Nanobody substitutions against a NifU family protein

The target is a NifU family protein from Actinomycetota.

Target sequence: MLDEATIVLALDEVRSLVQADGGDMELVGLDADSVRLRLVLEGASCEECVMPRDFLEQIALDVLKRNVPGVAAVSIDDPREHPGYVPSEH

Starting nanobody, numbered sequentially along the chain: QLQLVESGGGLVQPGGSLRLSCEASGFTVSSTAMYWYRQAPGKQRELVAFINKAGITAYADSVKGRFTISRDNAKNTVYLQMNSLRPEDTAIYYCAKIARIDGRLGEYWGKGTPVTVSS

All structures and outcomes here are computed predictions, untested by experiment.

1. The first design makes p.Arg100Gly in CDR3 of the starting nanobody. The arginine forms a salt bridge with target Glu48, rests against Pro87 and hydrogen-bonds to the backbone of Ser88. Think of this substitution as a large downgrade to predicted binding. The variant cannot be placed reliably on the target, probably because glycine has no side chain to supply these interactions. The starting design remains the current lead.

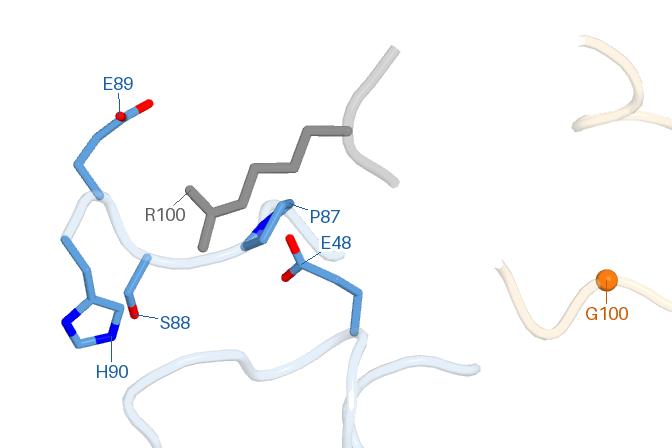
Substitution p.Arg100Gly overlaid on the earlier pose, with the old side chain gray, the new residue orange, and target Glu48, Pro87 and Ser88 blue. Only one of the repeated predictions is pictured each time, with dashes for its possible hydrogen bonds; the description keeps to bonds found in a majority of the models.

2. In CDR2, p.Phe50Ala replaces a ring that lies against target Val50, Met51, Pro52 and Phe55. The variant's predicted affinity falls sharply. No dependable binding arrangement emerges, and a methyl group likely leaves much of this hydrophobic patch uncovered.

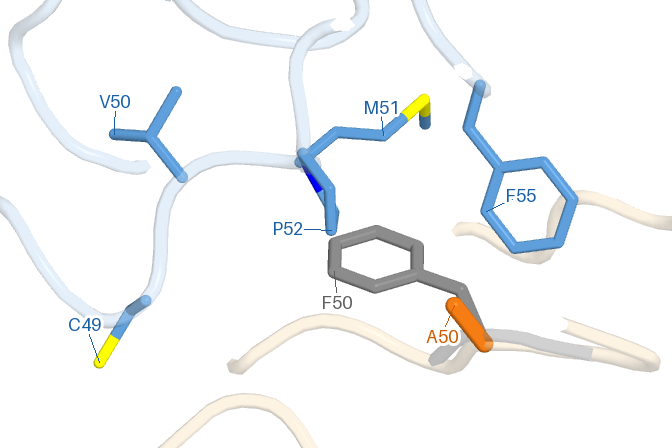
Substitution p.Phe50Ala overlaid on the earlier pose, beside target Val50, Met51, Pro52 and Phe55.

3. Under evaluation is p.Tyr59Asn, at a CDR2 residue that only grazes target Phe55 and Gln58. The result is predicted to bind more tightly than the current lead and takes its place. Asparagine is just as peripheral, but neighboring binder Ala60 now meets target Phe55. Removing the bulky ring may let this segment settle closer.

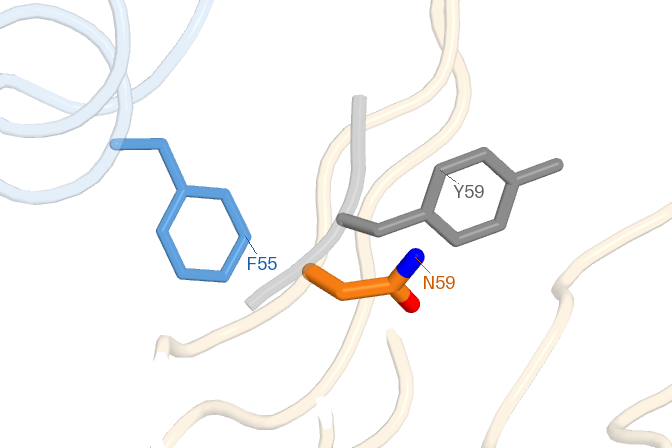
Substitution p.Tyr59Asn with target Phe55.

4. In CDR1, p.Ala33Ser adds a hydroxyl to a side chain touching target Cys49. Think of it as a downgrade to modelled binding. Serine keeps the contact and hydrogen-bonds to the Cys49 backbone, but the nanobody shifts. Binder Tyr35 and Tyr37 gain contact with target Phe55, and binder Arg45 forms a salt bridge with target Asp54. Meanwhile, binder Tyr35 loses its hydrogen bond to the target Glu48 backbone, Leu47 leaves target Pro52, and Phe50 leaves target Val50. The new interactions apparently fail to repay the disturbance.

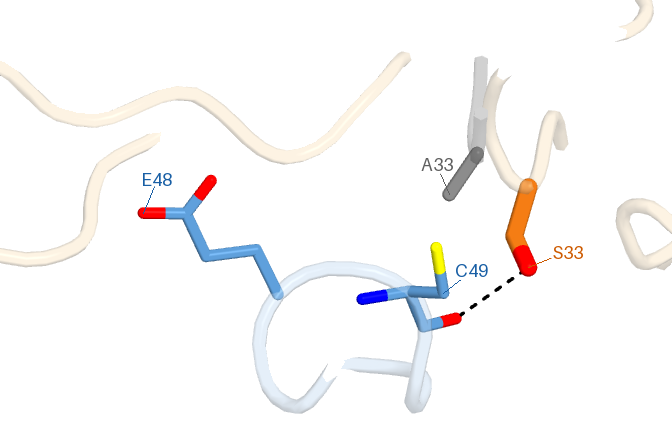
Substitution p.Ala33Ser with target Glu48 and Cys49.

5. With p.Phe50Met, a flexible hydrophobic chain replaces the ring covering target Val50, Met51, Pro52 and Phe55. Computed affinity decreases greatly. The complex has no trustworthy geometry, which suggests that this patch needs the ring's shape as well as its hydrophobicity.

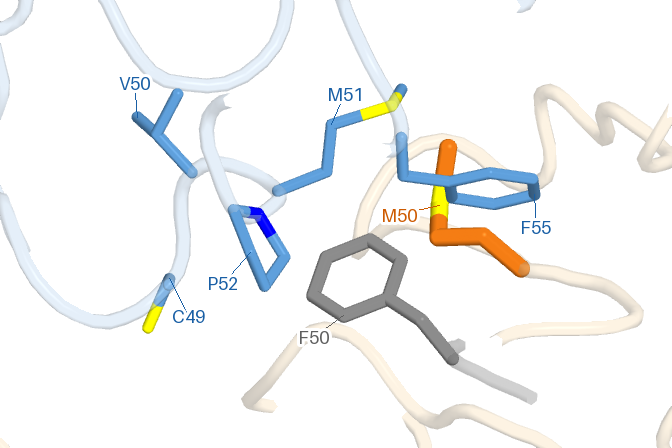
Substitution p.Phe50Met with target Val50, Met51, Pro52 and Phe55.

6. Next comes p.Ala58Leu, enlarging a CDR2 residue that sits against target Met51 and Phe55. This design is predicted to be a far looser binder than the current lead. Its position on the target is uncertain. Alanine probably fills the available space, so leucine would push the surfaces apart.

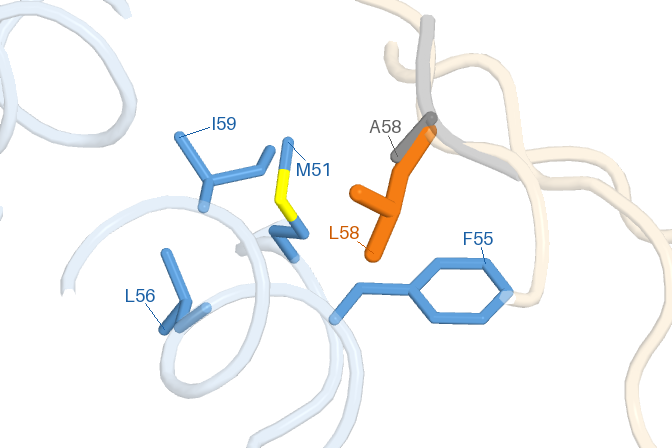
Substitution p.Ala58Leu overlaid on the earlier pose, near target Met51, Phe55, Leu56 and Ile59.

7. In CDR3, p.Ile98His changes a residue that leans on target Glu48. Think of it as neutral for predicted binding. Histidine touches the same glutamate without adding a hydrogen bond, so this contact seems to tolerate different chemistries. The current lead keeps isoleucine.

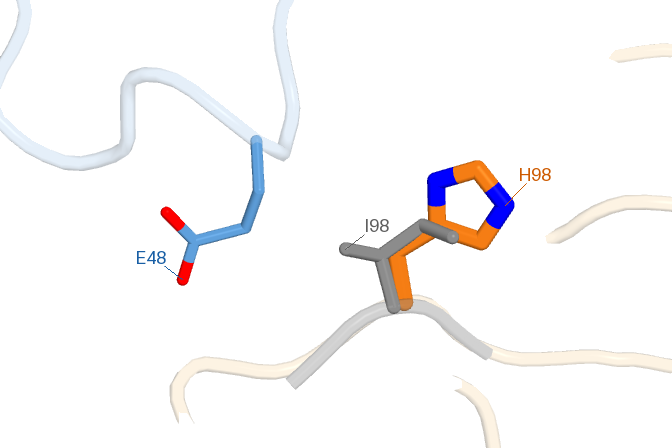
Substitution p.Ile98His with target Glu48.

8. The substitution p.Gly103Phe puts a ring on a CDR3 residue that just brushes target Val86 and Pro87. The variant's expected affinity drops steeply. No reliable complex is obtained, and such faint contacts do not explain why. Glycine may permit a loop conformation that phenylalanine cannot easily adopt.

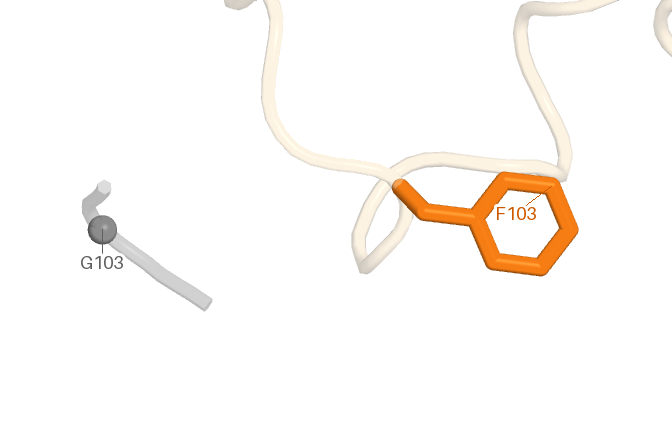
Substitution p.Gly103Phe overlaid on the earlier pose, with no target residue near enough to draw.

9. Now consider p.Arg100Phe, at the arginine that pairs with target Glu48, contacts Pro87 and bonds to the Ser88 backbone. The resulting nanobody is modelled as binding much more loosely than the current lead. It finds no convincing placement. A phenyl ring offers bulk, but the site likely needs the charge and hydrogen-bond donors of arginine.

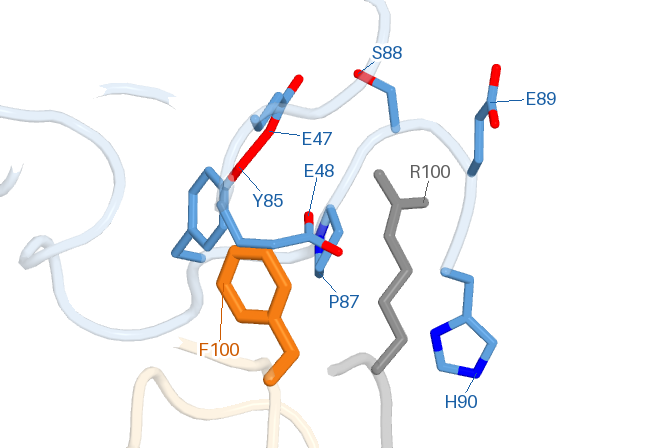
Substitution p.Arg100Phe with target Glu48, Tyr85, Pro87 and Ser88.

10. In CDR2, p.Lys53Ile replaces a lysine lying against target Cys49. Think of this as leaving predicted binding about the same. Isoleucine preserves the contact, suggesting that lysine contributes mainly through its hydrocarbon stem. The substitution is not carried forward.

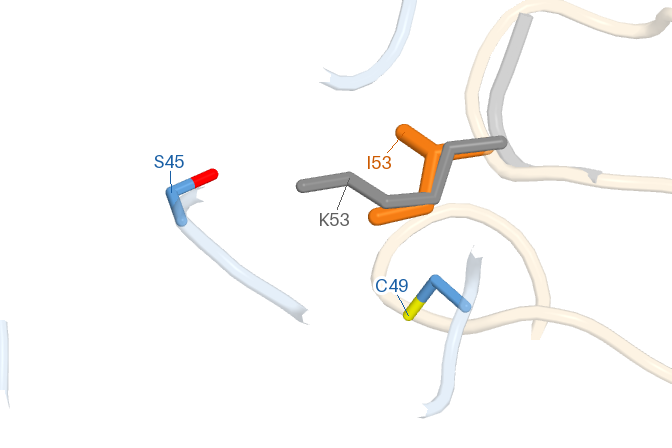
Substitution p.Lys53Ile with target Ser45 and Cys49.

11. With p.Phe50Arg, a charged side chain replaces the ring facing target Val50, Met51, Pro52 and Phe55. Predicted affinity decreases by a wide margin. The binding mode is unresolved, plausibly because burying a charge against nonpolar residues strips away its water without providing a partner.

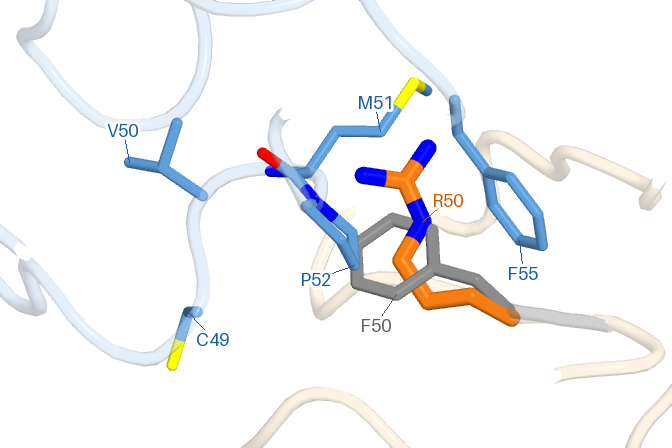
Substitution p.Phe50Arg overlaid on the earlier pose, beside target Val50, Met51, Pro52 and Phe55.

12. The next design carries p.Thr57Pro, at a CDR2 residue in marginal contact with target Met51. It is a looser predicted binder than the current lead. Proline makes no consistent target contact. Its constrained backbone and missing amide hydrogen may distort the strand holding binder Ile56 and Ala58.

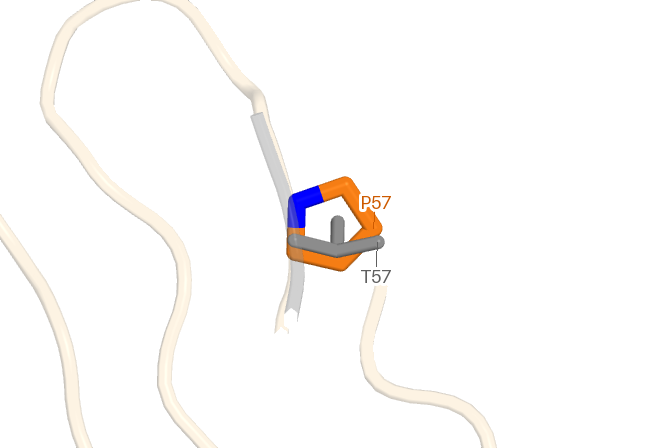
Substitution p.Thr57Pro, with no target residue near enough to draw.

13. The substitution p.Phe50Leu offers a branched aliphatic group in place of the ring on target Val50, Met51, Pro52 and Phe55. Think of it as a severe downgrade to computed binding. Again the nanobody cannot be positioned with confidence. Together with alanine, methionine and arginine, leucine points to a need for a broad, flat aromatic surface here.

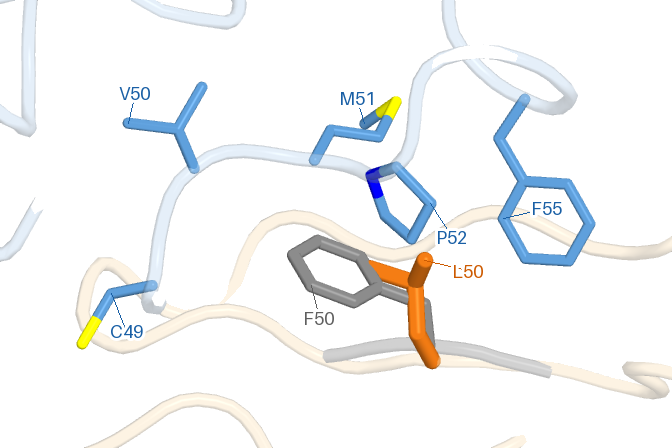
Substitution p.Phe50Leu overlaid on the earlier pose, beside target Val50, Met51, Pro52 and Phe55.

14. In CDR3, p.Arg104Ile changes a residue that only skims target Gly84, Tyr85 and Pro87. The variant's modelled affinity falls greatly. Isoleucine holds no lasting contact with the target, but so small a change in contacts does not account for the outcome. A beta-branched residue might reshape the loop that presents binder Arg100 and Leu105.

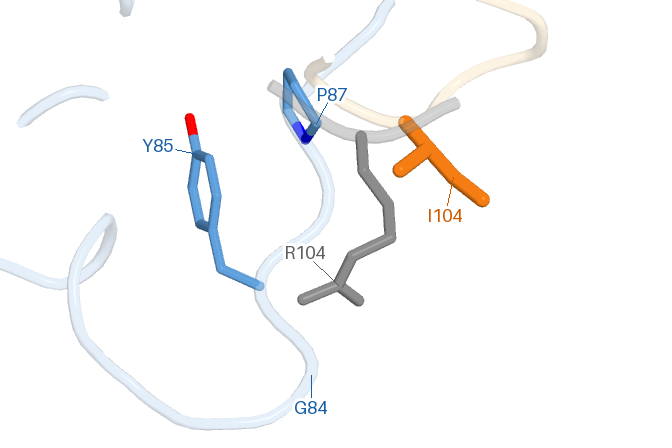
Substitution p.Arg104Ile with target Gly84, Tyr85 and Pro87.

15. Under evaluation is p.Lys53Arg, at the lysine resting on target Cys49. The result is a tighter predicted binder and becomes the current lead, retaining p.Tyr59Asn. Arginine keeps the Cys49 contact while adding a salt bridge to target Asp21 and a hydrogen bond to Ser45. Since the charge is unchanged, the gain likely comes from the reach and bonding geometry of the guanidinium group.

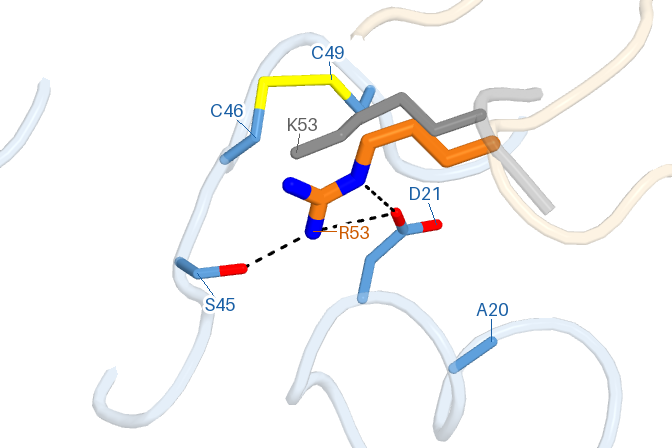
Substitution p.Lys53Arg with target Asp21, Ser45 and Cys49.

16. In CDR2, p.Ile56Tyr replaces the side chain nestled against Leu17 in a target helix. Think of it as a downgrade to expected binding. Tyrosine scarcely meets Leu17, and binder Phe50 loses contact with target Val50. The larger ring seems to fit poorly and loosen nearby packing.

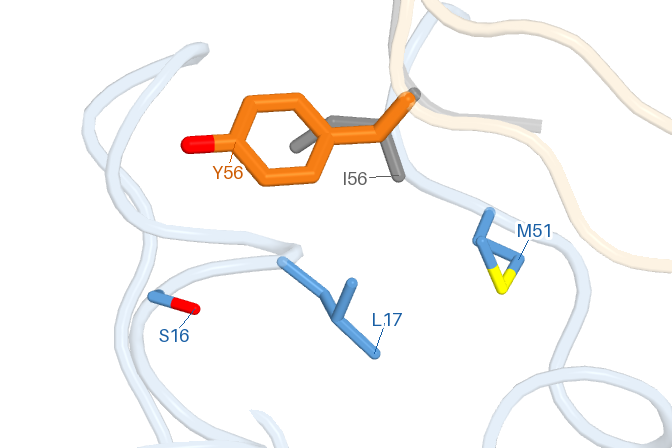
Substitution p.Ile56Tyr with target Ser16, Leu17 and Met51.

17. The substitution p.Arg100His replaces an arginine that, in the current lead, lies against target Pro87 and hydrogen-bonds to the Ser88 backbone. Predicted affinity decreases sharply. No credible bound structure emerges. Histidine is shorter and mostly uncharged, so, like glycine and phenylalanine, it probably cannot reproduce arginine's long polar reach.

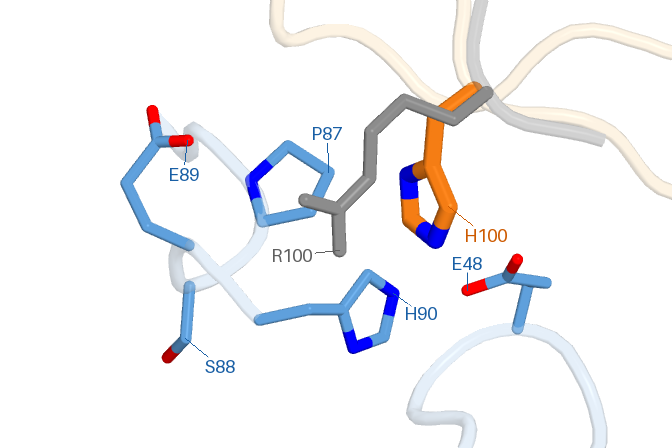
Substitution p.Arg100His overlaid on the earlier pose, near target Glu48, Pro87 and Ser88.

18. Now consider p.Ile98Pro, at the CDR3 isoleucine touching target Glu48. This design is predicted to bind more tightly than the current lead and replaces it. Proline still touches Glu48, and binder Leu105 gains contact with target Arg80, although binder Tyr35 loses its hydrogen bond to the target Glu48 backbone and its contact with Pro52. Because isoleucine and histidine meet the same glutamate, proline's advantage may lie in holding the loop in a favorable shape.

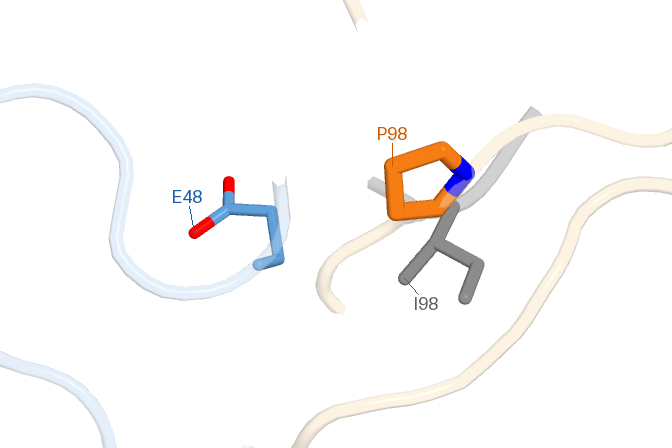
Substitution p.Ile98Pro with target Glu48.

19. With p.Arg53Trp, an indole replaces the arginine that pairs with target Asp21, hydrogen-bonds to Ser45 and touches Cys49. Think of it as a downgrade to predicted binding. Tryptophan lies against target Ala20 and Asp21 and hydrogen-bonds to the latter, while binder Pro98 picks up target Cys49. These gains apparently do not make up for the salt bridge and the bond to Ser45.

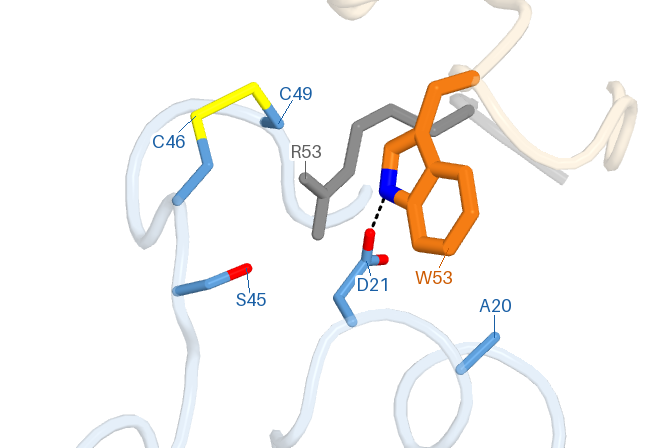
Substitution p.Arg53Trp with target Ala20, Asp21, Ser45 and Cys49.

The best design overall is design 18, p.Lys53Arg + p.Tyr59Asn + p.Ile98Pro. It is predicted to bind far better than the starting nanobody, and its interface is modelled with confidence.

Final sequence: QLQLVESGGGLVQPGGSLRLSCEASGFTVSSTAMYWYRQAPGKQRELVAFINRAGITANADSVKGRFTISRDNAKNTVYLQMNSLRPEDTAIYYCAKPARIDGRLGEYWGKGTPVTVSS

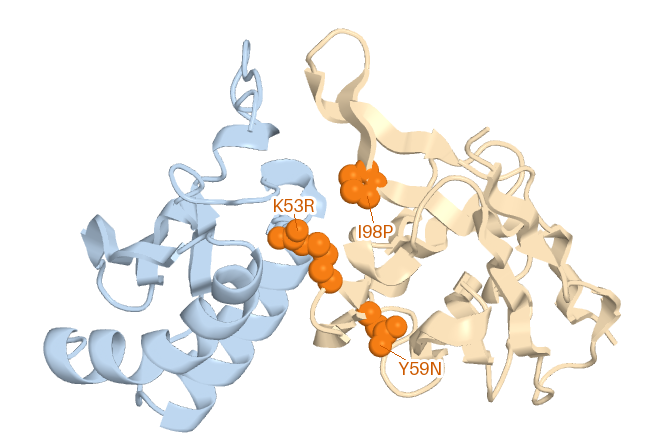
The whole final complex, with the target pale blue, the nanobody pale orange, and side chains that differ from the start as orange spheres.

Against this target, the predictions favor a closely fitted hydrophobic center. Phenylalanine at binder position 50 covers target Val50, Met51, Pro52 and Phe55, supported by binder Leu47, Ala58 and Ala60. Small alanines are preferred at binder positions 33 and 58, and an aliphatic isoleucine at 56 suits target Leu17.

Around that center, they favor long, positively charged side chains: binder Arg53 for target Asp21 and Ser45, and binder Arg100 for target Glu48, Pro87 and Ser88. Binder Leu105 adds packing against target Glu48, Arg80, Tyr85 and Pro87, while framework Asp61 and Lys64 engage target Gln58 and Asp62, respectively. Binder Asn59 and Pro98 appear to help indirectly, by positioning other residues.

The predictions argue against replacing binder Phe50 or Arg100, enlarging positions 33, 56 or 58, or trading Arg53 for tryptophan. They also favor keeping binder Thr57, Gly103 and Arg104, where the substitutions tried weaken modelled binding even though the original residues hardly touch the target.